# Designing a minibinder for a TonB C-terminal domain-containing protein

Our target is a TonB C-terminal domain-containing protein from Bacteroidota.

Target sequence: MMLKTIYFLGLFFIVPSAFGQTQQEPEALKEDKIYVKTDVPVTYPGGDEAWNLYVENNRNKTVATDNEAPAGSYTATVKFIIHKDGKMSNLEIVKDPGYGTGKETLRLVNKARDWIPAKIKNKPVTAYHEVSIHFAVP

Starting minibinder: DEEEEDYTIEEYEELIAEYLEELGLDPDEVYDIGESYEVFDEFFFELLREADDDDIYLYYEFYLLFRAYLEYKARQ

Modelled complex:
């Protein structure tokens, strides 16, 4: 029935120019104040140590190996918006070395909660944030 | 060589219909919301936030497809 769901996902993935990483967004977002540069960046509660612990405790550690990645290091990066109320939106895989690492990184980011918004002049603002997750294959 | 970034309108709509069926989303509602990028993005990321782990990537691929469709329509 939905056999094309997975294979269209592959086809959609094969359309590089329409890939979600095209950066034509400025026109679509012209009225929103979404900051790239802030005084205090978006932070996960407890900082980088807590973020790393969240990733360690929640990730599928074998995703790259199970998808037969050669020995090496694989880094996937997800970009997203954290609104001034702490809610997350506009998740995008911006670096995907494959072998399921992009998918896993997206999943982990999508499940992360309680982000602390960025600040300008000590006021919360809506801003972009990126995280990178590293997968080692021995 | 890889495929073109633009499908025909009919190809977009056919693919979209398959995703909508798989995700259990109402086509009339989605297309109505999709008249605005900003409204669609808000709607979509609320859905993604509530999605089961197994569905997150399927929702994400639908988002990329539907956003590409909207951008294609905006260029027409």
């Amino acid at each position: 029935m939905m056999l094309k769901t997975i294979y269209f996902l592959g086809l959609f993935f094969i359309v590089p120019s329409a890939f979600g990483q095209t950066q034509q967004e400025p026109e679509a977002l012209k009225e929103d104040k979404i900051y790239v540069k802030t005084d205090v960046p978006v932070t996960y509660p407890g900082g980088d140590e807590a973020w790393n612990l969240y990733v360690e405790n929640n990730r599928n550690k074998t995703v790259a190996t199970d998808n037969e990645a050669p020995a090496g290091s694989y880094t996937a990066t997800v970009k997203f918006i954290i609104h001034k109320d702490g809610k997350m939106s506009n998740l995008e895989i911006v670096k995907d070395p494959g072998y399921g690492t992009g998918k896993e990184t997206l999943r982990l980011v999508n499940k992360a909660r309680d982000w602390i918004p960025a600040k300008i002049k000590n006021k919360p603002v809506t801003a972009y944030h990126e995280v990178s997750i590293h997968f080692a294959v021995p | 060589d890889e495929e073109e970034e633009d499908y025909t309108i009919e190809e977009y709509e056919e693919l979209i219909a398959e995703y909508l069926e798989e995700l259990g989303l109402d086509p009339d509602e989605v297309y109505d919301i999709g008249e605005s990028y900003e409204v669609f993005d808000e709607f979509f990321f609320e859905l993604l936030r509530e999605a089961d782990d197994d569905d997150i990537y399927l929702y994400y691929e639908f988002y990329l497809l539907f956003r590409a469709y909207l951008e294609y329509k905006a260029r027409q």

Every structure and every effect on binding here is computed, and none has been tested by experiment.

## The first helix and the contact face

We begin with E21R, which reverses a charge in the binder's first helix, where E21 has no lasting contact with the target. Honestly, the mutant looks like a step backward in predicted binding. The model cannot place it reliably, and the contacts don't tell us why. We keep the starting design.

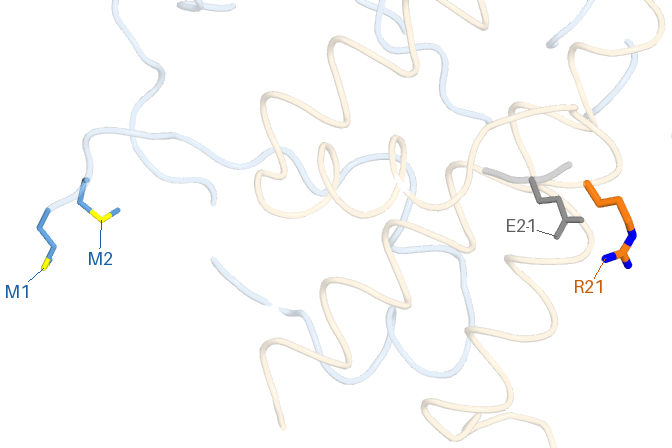
Binder substitution E21R near target M1 and M2, with the old side chain gray, the new one orange and target residues blue. In every panel, a dashed line is a polar contact in that particular model; only those that persist from model to model count as bonds in the text.

Round two pairs E18M, at a noncontacting position in helix 1, with Y57L in helix 4, where the tyrosine rests against target K103. Our computed annotation is strongly affinity-reducing, and no dependable binding mode emerges. Leucine may cover the lysine's hydrocarbon stem less well than a ring, but we can't separate the two substitutions.

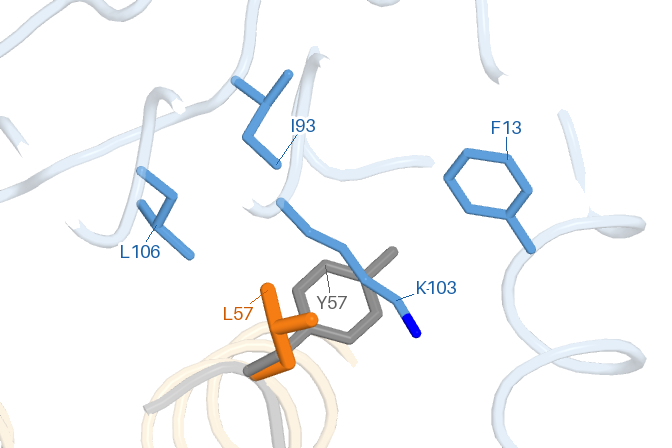
Y57L overlaid on the earlier pose, with target F13, I93, K103 and L106.

Next comes F45N in helix 3, where the phenylalanine lies across target S89, N90 and L91. In its presence, predicted binding appears essentially unaffected. The binder moves a little, N45 hydrogen-bonds to the backbone of target M88, and binder Y57 picks up target I93. These gains may offset the lost ring, but we leave the substitution behind.

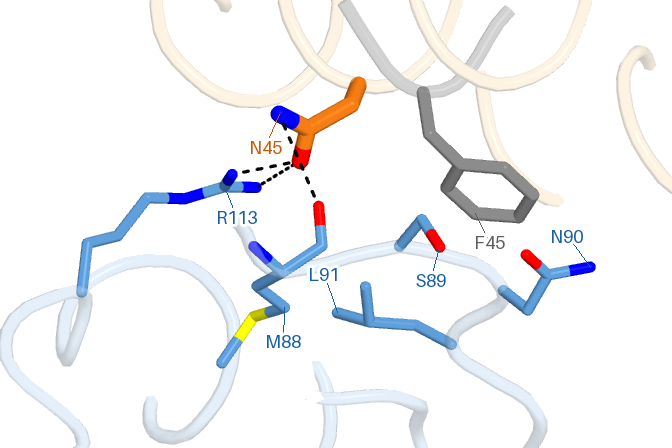
F45N beside target M88, S89, N90, L91 and R113.

Now take I56A. This helix 4 isoleucine nestles against L106, R107 and N110 on a target helix. The substitution is expected to weaken binding sharply, and the model finds no convincing placement. Alanine is probably too small to fill that space.

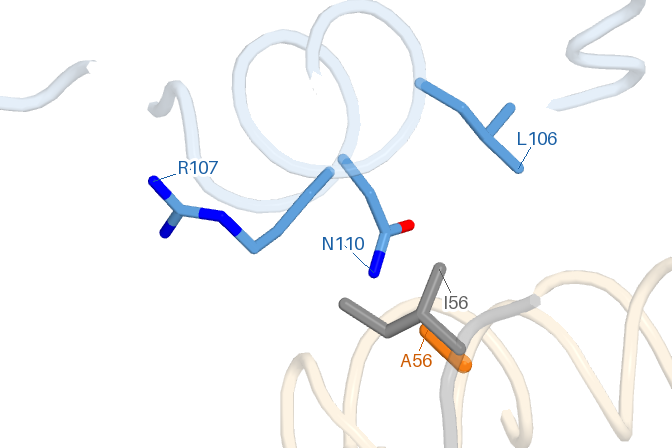
I56A overlaid on the earlier pose, with target L106, R107 and N110.

Round five combines D53E, Y57D, L58W and L65I in helix 4. Binder D53 forms salt bridges with target R107 and K111, Y57 touches target K103, and neither leucine holds a contact. Frankly, the prediction looks like a big step backward, with no trustworthy complex. A longer acid might misalign the salt bridges, and aspartate gives up the ring's surface, but neither effect is isolated.

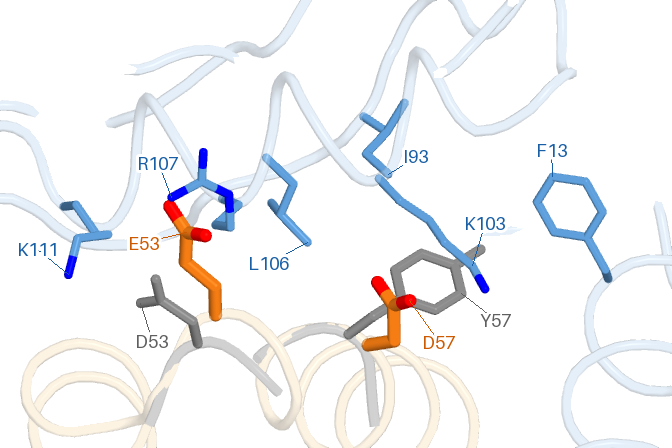
Y57D and D53E overlaid on the earlier pose, with target residues including K103, R107 and K111.

Then we have L15M, Y19R, L58M and Y60F. Of these, only Y60 engages the target, lying against E92, I93 and L106 and hydrogen-bonding to the I93 backbone. The predicted annotation is strongly affinity-reducing, and the placement is uncertain. Phenylalanine lacks the hydroxyl that presumably makes that bond, though the other substitutions could also contribute.

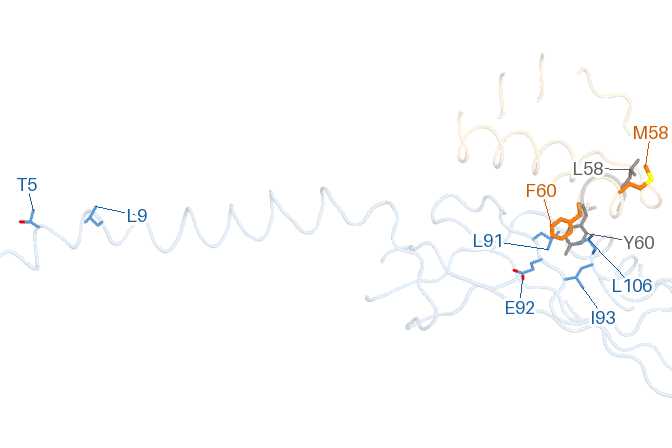
Y60F and L58M, with target residues including E92, I93 and L106.

Round seven removes two acids with E5L, in a loop, and E61A, in helix 4. Neither glutamate holds on to the target. With this pair present, modeled binding appears greatly diminished. We get no reliable pose, and no lost contact explains it. The starting sequence remains the best design so far.

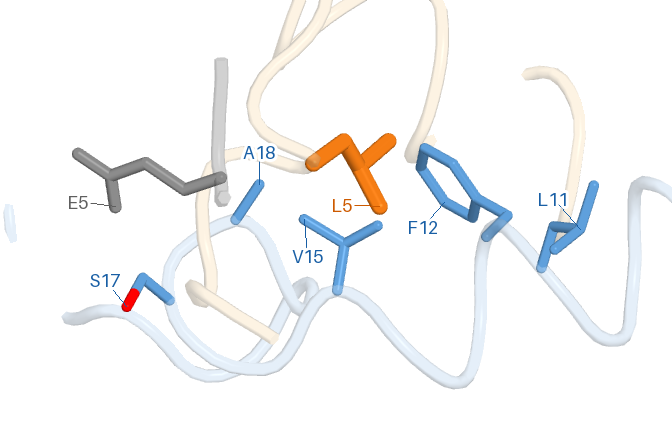
E5L overlaid on the earlier pose, with target residues including L11, F12 and V15.

## Where helices 3 and 4 meet the target

Consider L48M in helix 3. The leucine touches target L91 and N110, and also makes a backbone hydrogen bond with N110. The substitution is expected to improve binding. The binder adopts a different pose, in which M48 keeps its N110 interactions and trades L91 for target L106. Methionine's flexible, unbranched chain may fit this hydrophobic patch more easily. We carry L48M forward.

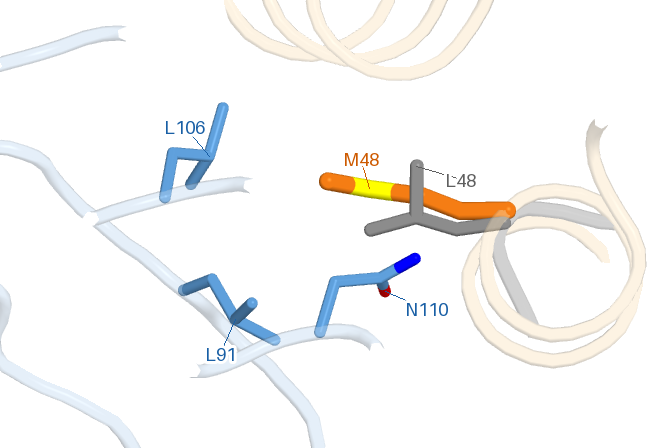
L48M with target L91, L106 and N110, the old binder overlaid on the new pose.

On that background we try F44Y, adding a hydroxyl to a helix 3 ring that has no persistent target contact. Honestly, this mutant looks like a major setback in the prediction. The binder sits differently, and Y44 finds no partner on the target either, so the contacts leave the loss unexplained.

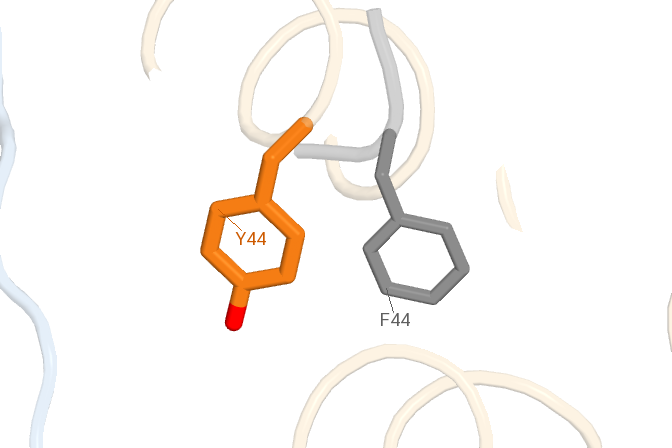
F44Y, with no target residue near enough to draw.

Round ten is R49A, also in helix 3. The arginine leans on target R113 and shares a backbone hydrogen bond with it, while sitting near the like charge of target K87. The computed annotation is strongly affinity-reducing. A49 keeps the backbone bond in a slightly altered pose. In this setting, losing the side-chain packing seems to cost more than relieving the repulsion gains.

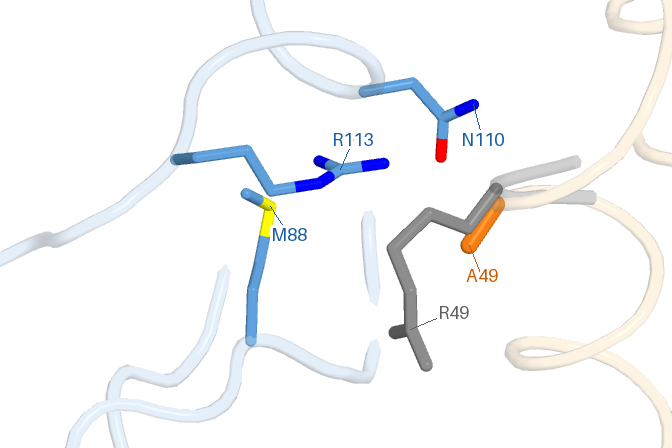
R49A beside target M88, N110 and R113.

Now we pair I56L with A68I in helix 4. I56 still touches target L106, R107 and N110, while A68 has no regular partner. In their presence, predicted binding appears diminished. L56 keeps the same neighbors and I68 gains none, but the binder moves and M48 loses its packing against target L106 and N110. Leucine's different branching could be responsible, although A68I may play a part.

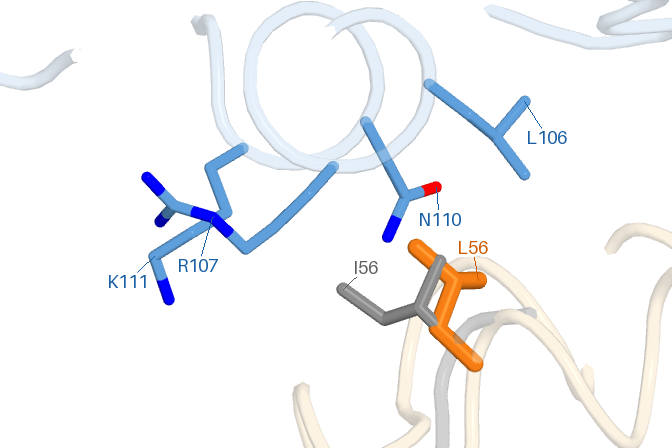
I56L beside target L106, R107, N110 and K111.

Round twelve brings D41N and I56V. Binder D41, in helix 3, only grazes target N90, and I56 sits against the target helix as before. The pair is expected to improve binding. After a small repositioning, N41 hydrogen-bonds to target N90, V56 retains target L106 and N110 while releasing R107, and binder R67 gains a salt bridge with target E92. An amide can both donate and accept hydrogen bonds, and valine preserves isoleucine's branching near the backbone. Either may help, and we keep both.

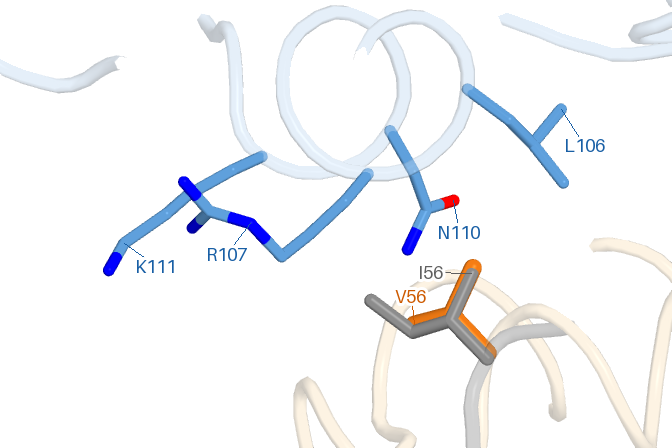
I56V beside target L106, R107, N110 and K111.

Next we combine E38R, F44Y, F45N and R49A along helix 3. E38 and F44 have no consistent target contact, and F45 covers target S89, N90 and L91. R49 makes hydrogen bonds involving the backbone with target M88 and R113, and remains near target K87. Honestly, this mutant looks like an improvement in predicted binding, and it becomes the best design so far.

In a new pose, Y44 hydrogen-bonds to the backbone of target L91. N45 rests on target S89 and bonds to both the backbone and side chain of N90. R38 just brushes target F12, as A49 does target R113. Remember that, alone in earlier backgrounds, F44Y and R49A were predicted to be very costly and F45N neutral. The new arrangement plausibly gives the polar groups partners they lacked, but the credit belongs to the whole set.

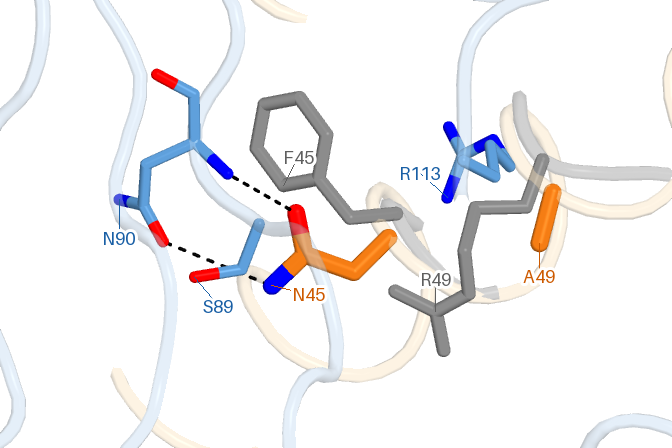
F45N and R49A with target S89, N90 and R113, the old binder overlaid on the new pose.

## The rim and the contacts beside it

Round fourteen is E61L, at a helix 4 position that doesn't engage the target. Its predicted annotation is affinity-reducing. The binder takes up another orientation, and L61 makes no lasting contact either. The contacts offer no explanation, and we keep the glutamate.

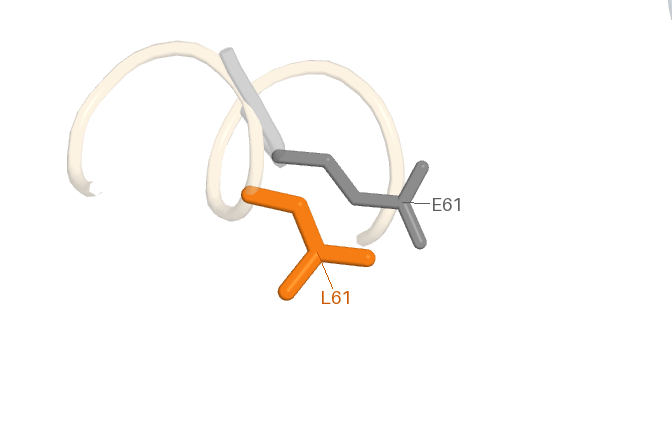
E61L, the old binder overlaid on the new pose, with no target residue near enough to draw.

Then come L25F, F43Y, V56Y and Y57T. L25 is a noncontacting loop residue, and F43, in helix 3, skims target F8. V56 touches target L106 and N110, and Y57 touches target I93 and K103. With these substitutions, modeled binding appears greatly diminished.

The binder reorients, with Y43 against target F19 and F25 still unpartnered. Y56 meets target L106 and R107 and bonds to the K103 backbone, while T57 keeps K103 but loses I93. Tyrosine may be too bulky at 56 and threonine too small at 57, though this round can't assign the blame.

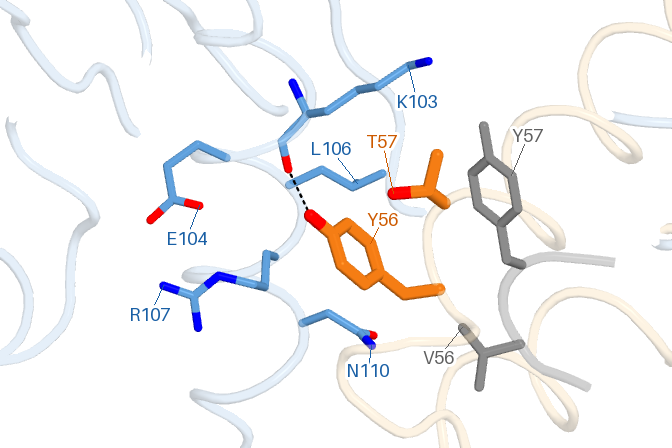
V56Y and Y57T with target residues including K103, L106 and R107, the old binder overlaid on the new pose.

Round sixteen replaces two leucines that make no regular target contact, with L20A in helix 1 and L64K in helix 4. The pair is expected to weaken binding. The binder is somewhat displaced, and neither new residue engages the target. Perhaps the leucines support the binder's own fold, but the interface doesn't show us.

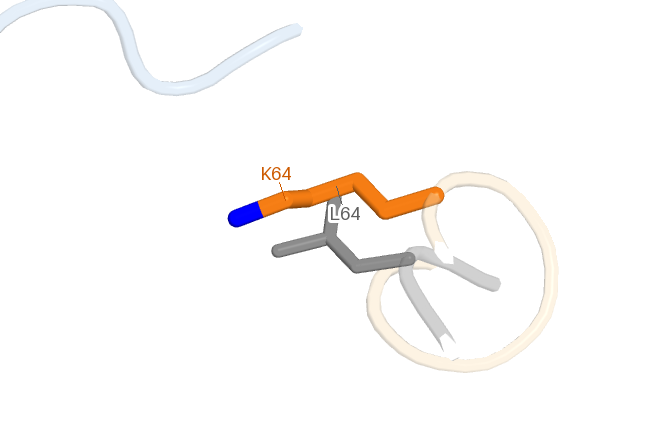
L64K, with no target residue near enough to draw.

Now E4F, in a loop, and D32V, in helix 2, swap noncontacting acids for hydrophobic residues. Frankly, the prediction looks like a step backward. F4 finds no partner, but with a modest movement V32 reaches target F13 and binder R38 reaches target L29. The added contacts don't account for the loss, and we keep neither substitution.

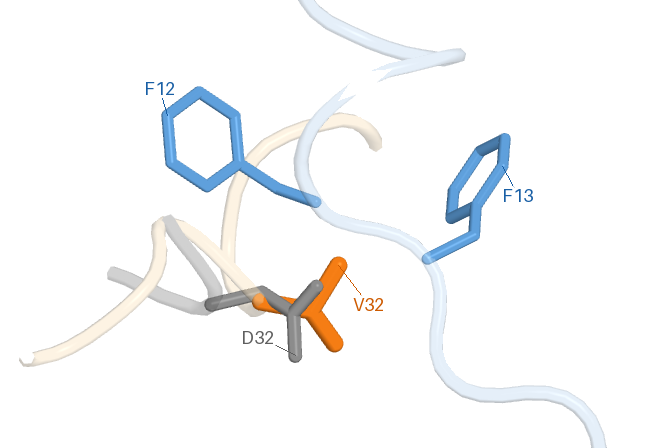
D32V beside target F12 and F13.

We turn to A51M, in the loop between helices 3 and 4, where alanine lightly touches target N110. The computed annotation is strongly affinity-reducing, and the model settles on no reliable complex. Methionine may simply be too large for this turn.

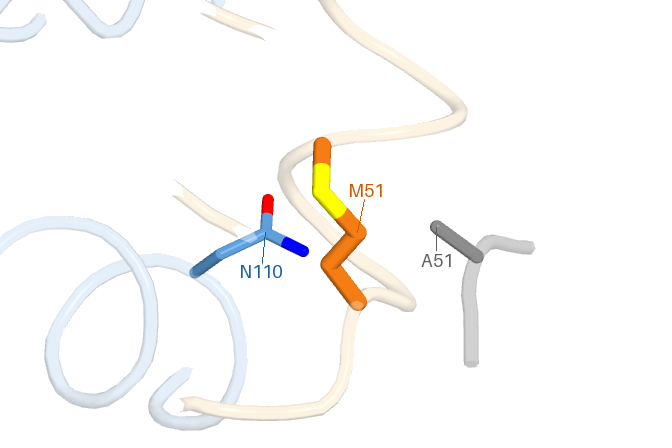
A51M overlaid on the earlier pose, with target N110.

## What this target wants

The best design overall comes from round thirteen and carries E38R, D41N, F44Y, F45N, L48M, R49A and I56V. It is predicted to bind far better than the start, and its interface is modeled with confidence.

Final minibinder: DEEEEDYTIEEYEELIAEYLEELGLDPDEVYDIGESYRVFNEFYNELMAEADDDDVYLYYEFYLLFRAYLEYKARQ

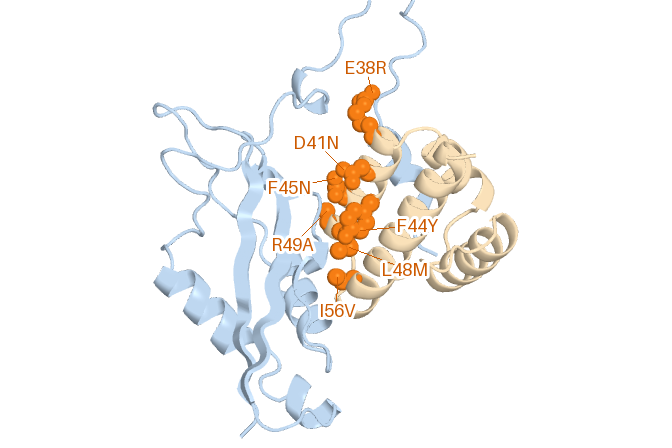
The final complex, with the target pale blue, the binder pale orange and side chains that differ from the start as orange spheres.

The predictions favor a hydrophobic center around target L106. Flexible M48 covers target L91, L106 and N110, with a compact, branched residue at binder position 56 beside it. Binder Y57 spans target I93 and K103, and Y60 covers target E92, I93 and L106 while bonding to the I93 backbone.

Along target S89 to L91, they favor hydrogen-bonding side chains, namely asparagines at binder positions 41 and 45 and tyrosine at 44. At the edges, binder D53 pairs with target R107 and K111, R67 pairs with target E92, and V39 rests against target L11.

They disfavor alanine at binder position 56 and methionine at 51. Variants with leucine or tyrosine at 56, or without Y57 or Y60, also fare worse, though always alongside other substitutions. Adding hydrophobic residues outside the contact face brings no predicted gain. And we should avoid judging a substitution apart from its neighbors, since the predictions favor Y44 and A49 only as part of the remodeled helix 3.